# Designing a minibinder for an HhH-GPD domain-containing protein

The target is an HhH-GPD domain-containing protein from a Rhodothermales bacterium.

Target sequence: MGGLARLIDNKVQHGAATLDEGADQLLESDGNALLIGILLDQRIKAEMAFTGPLKMRQRLGHLDMRKISKMDLEKLQDVFREKPAVHSFANMMAGRVQELAQTLVDEYKGDGANLWSDGSDLKTIQKRLGKIKGFGPSKCAMVGDALDLFGHRSF

Starting minibinder: SSEIDRLKDEIEVEKDPARLEELFDQLEDELAKEIDANAGDDPKVDALYDMGHRILERMGKAREAQQ

Predicted starting complex, target first:
């Protein structure tokens, strides 16, 4: 069973999907944080992936897609490597998050919530997500449940 | 790819922690390119991430043995 199922169980058992109430709150309130969590959910525990956006916000002082997209990559990689690391593939994932940030700036006015906030059905949202680098079929398949878990949309 | 294979071989025999970090950084770069080239092929992408993950596990065990 996938890491999203574990996040759902965590919320039931412990009151927080990521086991960190601050991380849950960020994911519930910020569509950019949610997309970053989904992107980072690769070969690490889902709790670590979905807590990554909070680590970023704490270390950067913001989670602004325009600032992240323009940031020196080596400095963003340093943010990801600071202990506890955002991801085991810190250098690679810093780059992928920066590319996501640029796509969100270019196509979604810097706000990931624009992928789903117009009322579009799940298939449409999945198609939009699949056009973004780093989101293959598996990540697209999970997006509906992730949106539901964190209170953005229900399907 | 041949570059990924070369880096895997070098990492396997390297004992210097600083050099291992440099080699893994290079491997990450090459894996990123290969993952991009196989976008949409989830089994292939997952296999590439798995390869990197297993190398990280071996490196972590080597670091622990040196402590």
């Amino acid at each position: 069973m996938g890491g999203l199922a574990r996040l759902i169980d965590n919320k039931v058992q412990h009151g927080a999907a990521t086991l960190d109430e601050g991380a849950d709150q960020l994911l519930e309130s910020d569509g950019n944080a949610l997309l970053i969590g989904i992107l980072l959910d690769q070969r690490i525990k889902a709790e670590m992936a979905f807590t990554g956006p909070l680590k970023m916000r704490q270390r950067l002082g913001h989670l602004d897609m325009r600032k992240i997209s323009k940031m020196d990559l080596e400095k963003l990689q340093d943010v990801f490597r600071e202990k506890p690391a955002v991801h085991s593939f810190a250098n690679m994932m810093a780059g992928r998050v920066q590319e996501l940030a640029q796509t969100l700036v270019d196509e979604y006015k810097g706000d990931g919530a624009n992928l789903w906030s117009d009322g579009s059905d799940l298939k449409t949202i999945q198609k939009r997500l699949g056009k973004i680098k780093g989101f293959g079929p598996s990540k697209c398949a999970m997006v509906g449940d992730a949106l539901d878990l964190f209170g953005h949309r229900s399907f | 790819s041949s570059e990924i294979d070369r880096l895997k071989d070098e990492i396997e025999v390297e004992k210097d922690p600083a050099r291992l970090e440099e080699l893994f950084d290079q491997l990450e770069d090459e894996l990123a390119k290969e993952i991009d080239a196989n976008a949409g092929d989830d089994p292939k992408v997952d296999a590439l991430y798995d390869m990197g993950h297993r190398i990280l596990e071996r490196m972590g065990k080597a670091r622990e043995a040196q402590q």

All structures and binding changes described here are computed predictions, and none is a measurement.

## Helix 2 near the target's Asn91 and Met92

What does E28D do? The binder's Glu28, on helix 2, rests against target Phe89, Asn91 and Met92 and hydrogen-bonds to the backbone of the latter two.

The variant is predicted to bind more tightly and becomes the working design. Asp28 stops packing against Met92 but adds a backbone hydrogen bond to target Ala90. A target helix begins there, and the shorter carboxylate probably sits better against its exposed NH groups. Among other adjustments, binder Glu21 gains a salt bridge to target Lys83, and Asp29 a hydrogen bond to Asn91, while Ala32 loses its bond to Arg96.

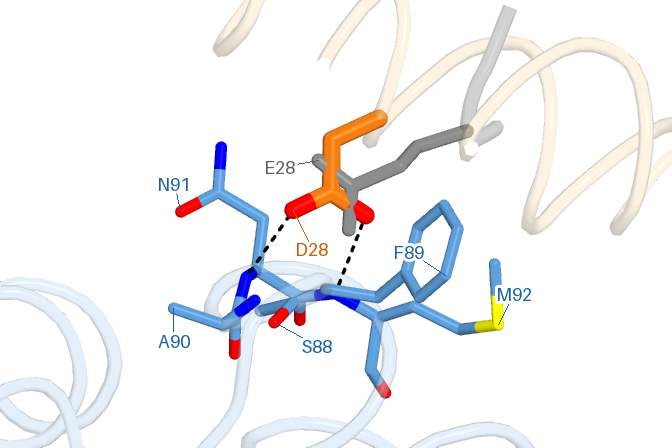
E28D beside target Ser88 through Met92, with the old side chain in gray, the new one in orange and target residues in blue. Only one of the repeated predictions is pictured each time, with dashes for its possible hydrogen bonds; the discussion ignores those that don't recur across predictions.

One turn along helix 2, Ala32 lies against target Met92. How does A32K fare?

It is predicted to bind far more weakly, and no reliable binding arrangement emerges. A long, charged lysine probably cannot fit where a methyl group meets the methionine, and the target's nearby Arg96 may repel it.

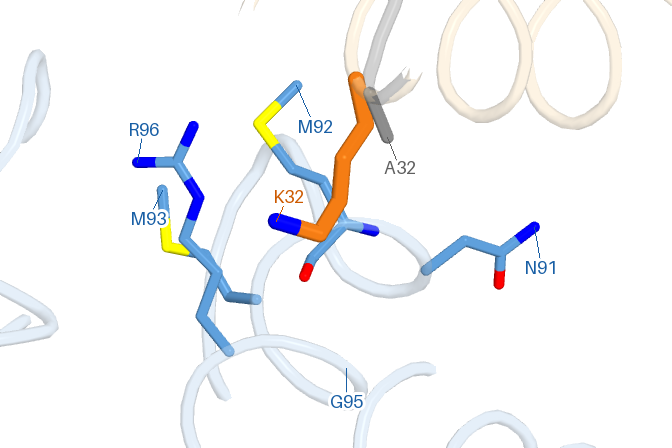
A32K laid onto the earlier pose, near target Asn91, Met92, Met93, Gly95 and Arg96.

What about Q26R, at a helix 2 glutamine that has no lasting contact with the target?

Predicted binding is essentially unchanged, so Gln26 stays. The arginine forms no lasting contact either, which suggests that this position lies outside the interface.

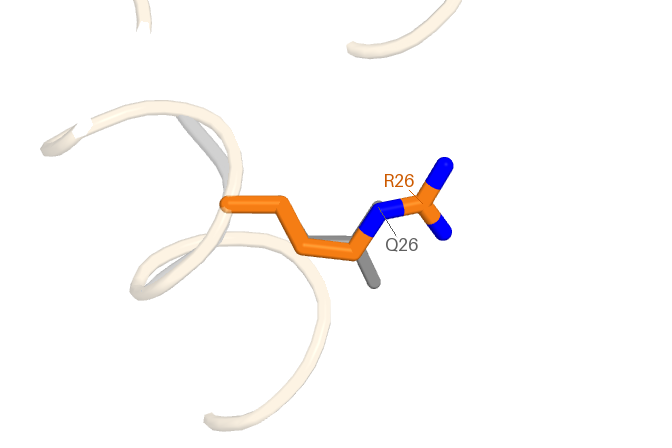
Q26R, with no target residue near enough to draw.

## Binder positions 49, 28 and 25

On the binder's helix 3, Tyr49 nestles among target Gln42, Arg43, Phe89 and Met92. What follows from Y49F, which removes its hydroxyl?

The replacement is predicted to impair binding. Phe49 keeps all those neighbors and adds Met93, so the contacts do not explain the decline. A ring with a polar group may suit this partly polar site better than a purely hydrocarbon one.

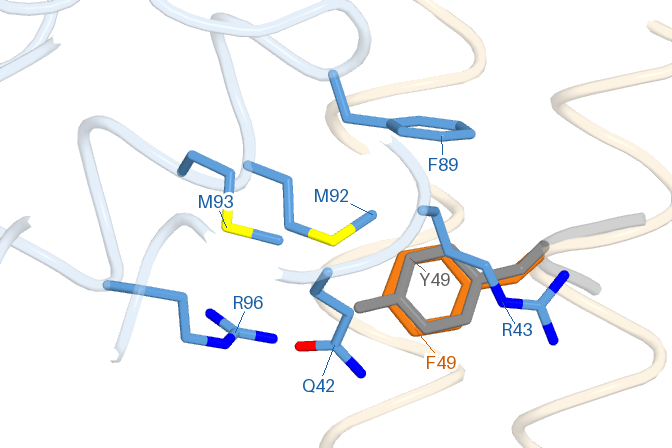
Y49F among target Gln42, Arg43, Phe89, Met92, Met93 and Arg96.

Binder Asp28 touches target Phe89 and Asn91 and bonds to the backbone from Ala90 to Met92. How does the design respond to D28A?

It underperforms badly in silico. The binder shifts, Ala28 holds no stable contact, and binder residues 24, 25 and 29 lose contacts with Phe89 or Asn91. A methyl group cannot accept hydrogen bonds, and those bonds seem to position this whole stretch of helix 2.

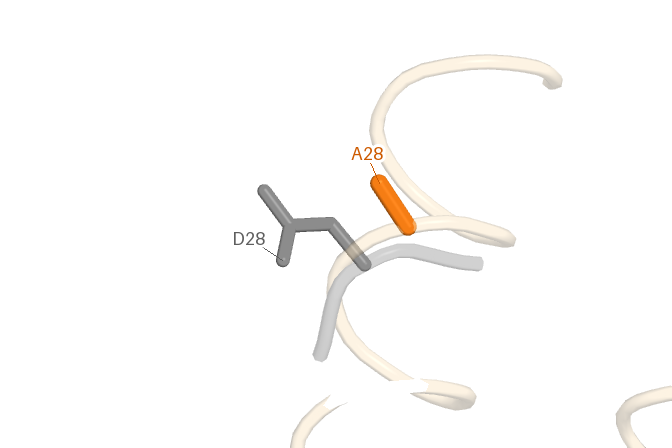
D28A, with the earlier binder laid onto the new pose and no target residue near enough to draw.

What happens with Y49N, which puts a small amide where the binder's tyrosine meets target Gln42, Arg43, Phe89 and Met92?

Much weaker binding is predicted, and the binder no longer finds a convincing placement. Asparagine offers polarity, but probably lacks the reach and broad surface needed to span these residues.

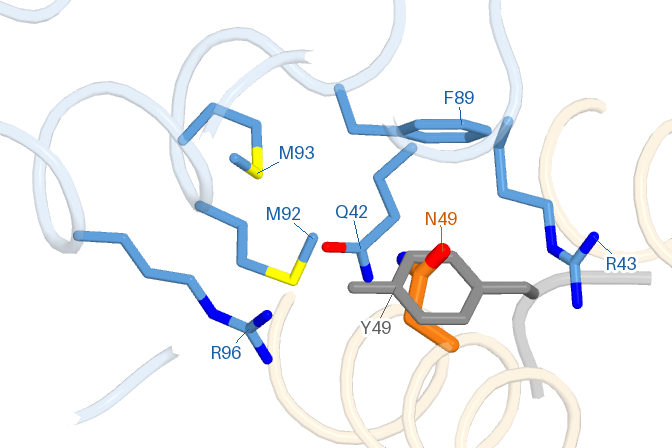
Y49N with target Gln42, Arg43, Phe89, Met92, Met93 and Arg96.

And Y49W, which presents a larger ring system to the tyrosine's same target neighbors?

This variant performs about equally in silico, and the working design keeps Tyr49. Tryptophan preserves the packing and also reaches Met93. Like tyrosine, it combines an aromatic face with a hydrogen-bond donor, which may be why it can substitute.

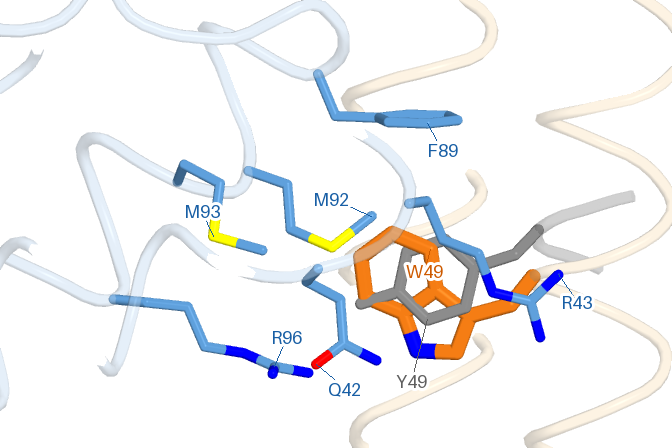
Y49W amid target Gln42, Arg43, Phe89, Met92, Met93 and Arg96.

Asp25 on helix 2 forms a salt bridge with target Arg81, and its backbone hydrogen-bonds to Asn91. What is the effect of lengthening it with D25E?

The variant is predicted to bind more weakly. Glu25 retains both interactions and adds packing against Arg81, so no lost contact accounts for the result. Holding a longer, more flexible side chain in place may cost more than the packing returns.

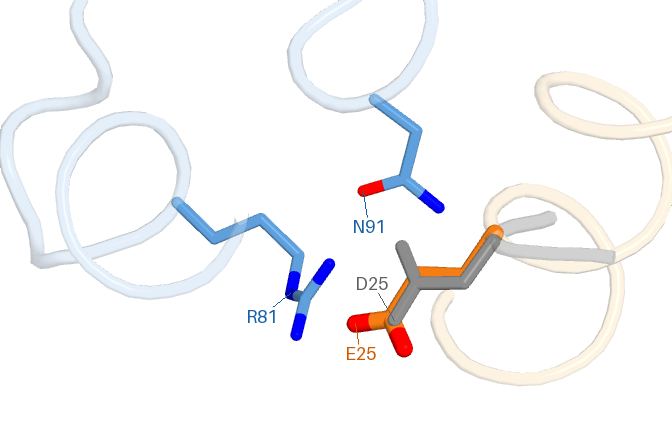
D25E next to target Arg81 and Asn91.

How does D28Y behave, with a phenol ring in place of the binder carboxylate that bonds to the target backbone at Ala90 through Met92?

It is predicted to impair binding severely, leaving no trustworthy model of the complex. Tyrosine is probably too bulky for this close approach, and its hydroxyl cannot reproduce the carboxylate's bonding.

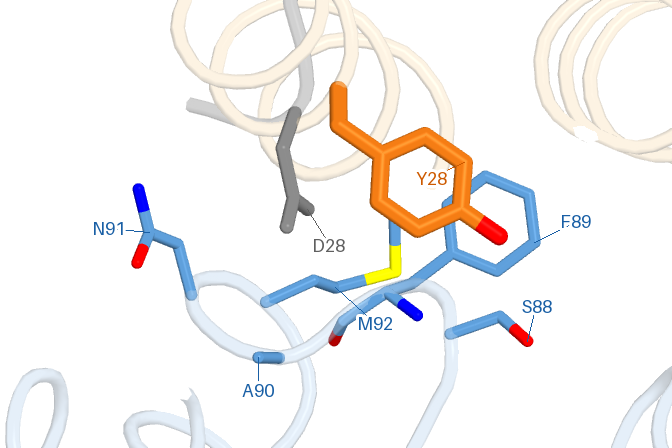
D28Y laid onto the earlier pose, beside target Ser88 through Met92.

## Around the target's Phe89

The binder's Phe24, on helix 2, leans on Phe89 in a target loop. What does F24V change?

Predicted binding becomes far weaker, with no well-defined docking. Valine is still hydrophobic, but is likely too short to cover Phe89. It may also support the binder's own helical packing less well.

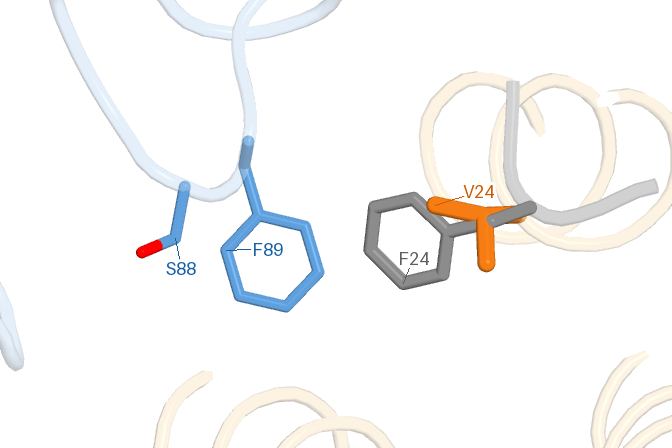
F24V opposite target Ser88 and Phe89.

Gly52 on helix 3 only grazes target Phe89. What comes of giving it a small side chain through G52S?

The variant underperforms by a wide margin in silico. The binder adopts a different pose, in which Ser52 has no consistent target contact. Glycine probably leaves room for the Phe89 ring, so even a serine may crowd it out.

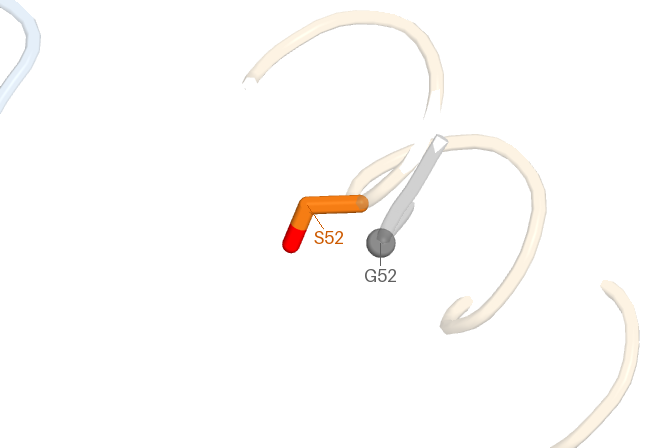
G52S, with the earlier binder laid onto the new pose and no target residue close enough to show.

A turn farther along helix 3, Leu56 also rests on target Phe89. How does its isomer compare in L56I?

The replacement is predicted to impair binding. Ile56 still touches Phe89 and now meets Ser88 too, so the contacts offer no clear cause. Isoleucine branches closer to the backbone, which may suit the helix or the local fit less well.

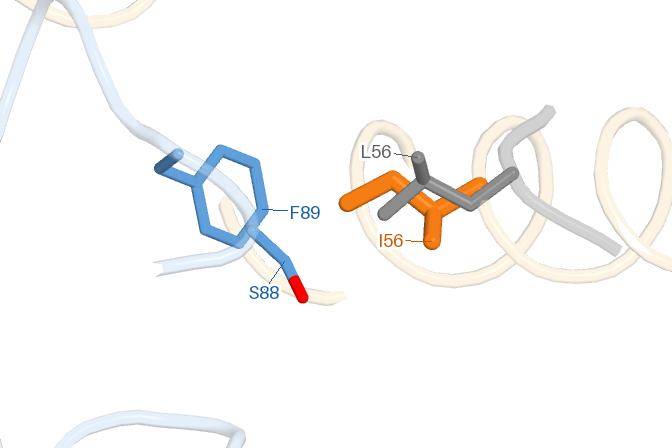
L56I alongside target Ser88 and Phe89.

What does Y49M do, placing a flexible hydrophobic chain where binder Tyr49 lies against target Gln42, Arg43, Phe89 and Met92?

It is predicted to bind much more weakly, although Met49 touches the very same residues. The likely difference is the quality of the packing, since a narrow chain cannot supply the rigid, flat face of a ring.

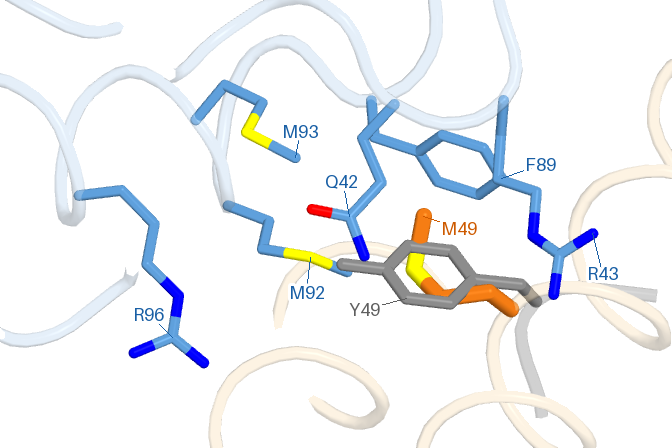
Y49M surrounded by target Gln42, Arg43, Phe89, Met92, Met93 and Arg96.

## Helix 2 near Arg81 and Lys83, helix 3 near Arg43 and Phe89

Binder Asp25 pairs with target Arg81 and bonds through its backbone to Asn91. What happens when D25N removes the charge while keeping the shape?

The variant outperforms the working design in silico and takes its place, carrying Asp28 forward. Asn25 keeps the backbone bond and gives up the salt bridge, so the contacts alone do not explain the gain. Perhaps a short, neutral amide is easier to accommodate near the binder's own Asp28 and Asp29 than another acid.

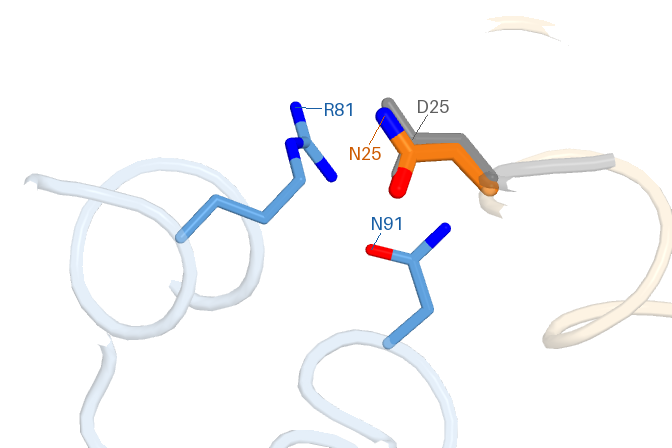
D25N beside target Arg81 and Asn91.

One turn earlier on helix 2, Glu21 makes a salt bridge with target Lys83. How does E21M turn out?

Weaker binding is predicted. Met21 has no persistent target contact, so the lost charge pair is the likely cause. Unlike the bridge at position 25, this one appears to contribute.

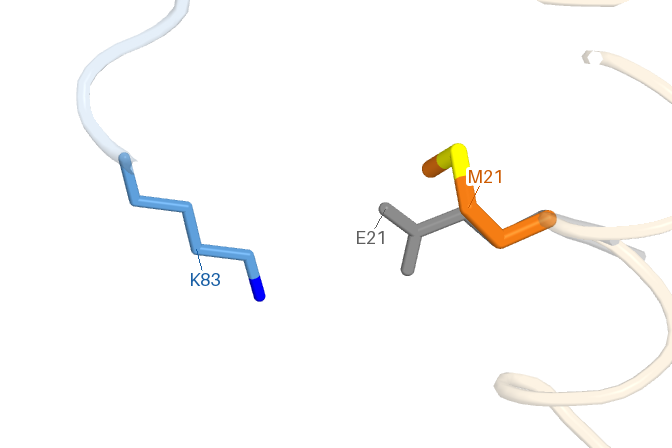
E21M near target Lys83.

His53 on helix 3 touches target Arg43 and Phe89 and hydrogen-bonds to the Arg43 backbone. What results from exchanging its ring in H53F?

The replacement is predicted to impair binding greatly. Phe53 merely brushes both residues, and binder Tyr49 loses its contact with Phe89. Lacking ring nitrogens, phenylalanine cannot make the hydrogen bond, and its greater bulk may disturb the neighboring packing.

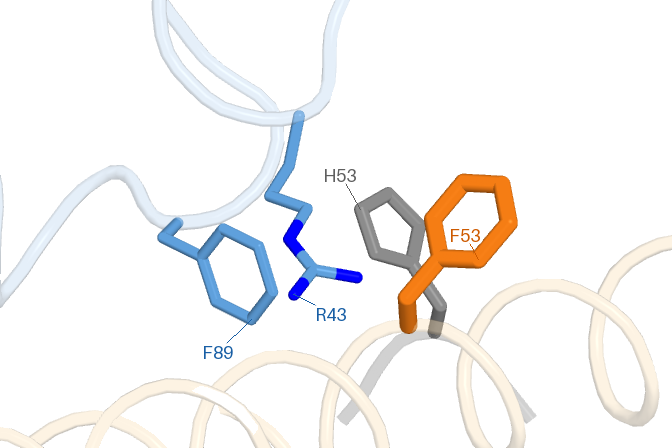
H53F with target Arg43 and Phe89.

How does Y49Q fare, offering a long, flexible amide to target Gln42, Arg43, Phe89 and Met92 in place of the binder's tyrosine?

It underperforms heavily in silico. The binder docks differently, with Gln49 bonding to the backbone of target Gly130 and Phe135 and touching Gly136 and Pro137. The move suggests that a polar group without a ring cannot hold the original site.

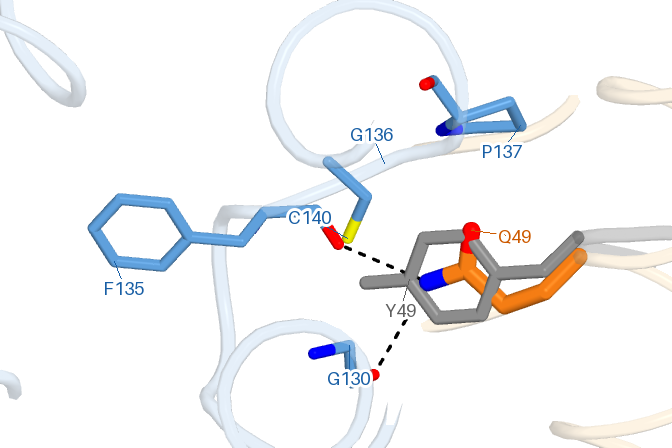
Y49Q, with the earlier binder laid onto the new pose, near target Gly130, Phe135, Gly136, Pro137 and Cys140.

What does L56Y bring to the helix 3 position where leucine lies against target Phe89?

Predicted binding stays about level, and Leu56 is retained. Tyr56 contacts Ser88 instead of Phe89, and binder His53 also loses its packing with Phe89. The new contact may offset those losses, which suggests some room for rearrangement at this edge.

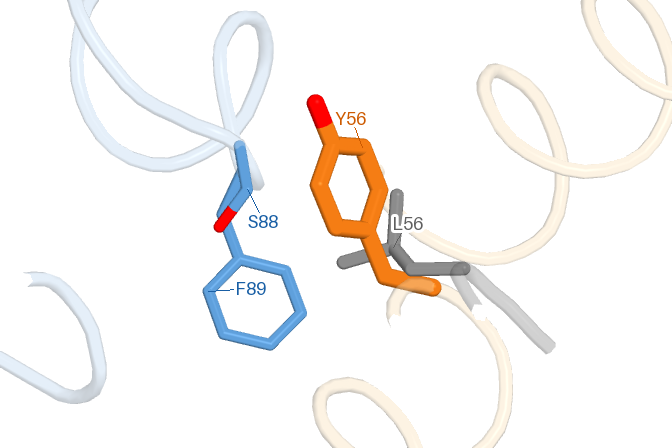
L56Y next to target Ser88 and Phe89.

## The resulting interface

The best design overall carries D25N/E28D. It is predicted to bind far more tightly than the starting minibinder, and its interface is modelled with confidence.

Final sequence: SSEIDRLKDEIEVEKDPARLEELFNQLDDELAKEIDANAGDDPKVDALYDMGHRILERMGKAREAQQ

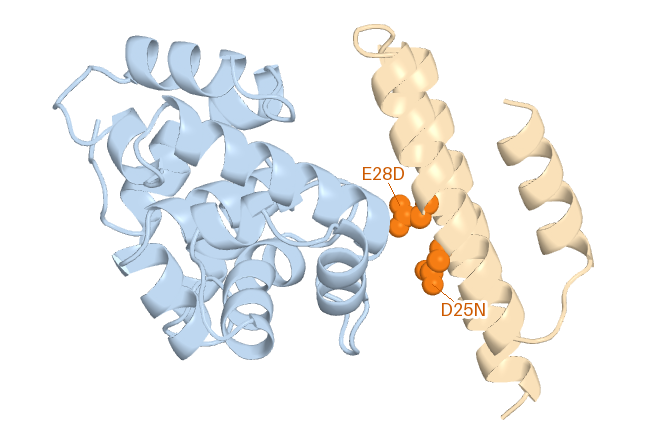
The whole final complex, with the target in pale blue, the binder in pale orange and the side chains of D25N/E28D as orange spheres.

The predictions favor a binder that surrounds the target's Phe89 and caps the helix beginning just after it. A short carboxylate at binder position 28 suits the backbone of Ala90 through Met92. Glutamate serves less well, and alanine and tyrosine are very poor substitutes. Around Phe89, the favored arrangement has phenylalanine at 24, glycine at 52 to leave space, and leucine at 56, where tyrosine is tolerated but isoleucine costs predicted binding.

Position 49 does best with an aromatic ring bearing a polar group, either tyrosine or tryptophan. Phenylalanine falls short, and methionine, asparagine and glutamine fall much further. Histidine at 53 links the Phe89 patch to the backbone of target Arg43. Binder Asp46 and Asp50 also form salt bridges with Arg43, though neither was varied.

On helix 2, the predictions favor glutamate at 21 to meet target Lys83, neutral asparagine over either acid at 25, and a small alanine at 32 against Met92. Position 26 appears indifferent to the one replacement tried. They argue against crowding positions 32 and 52, removing the rings at 24 and 49, and giving up the backbone hydrogen bonds made by 28 and 53, even where a replacement promises more surface contact.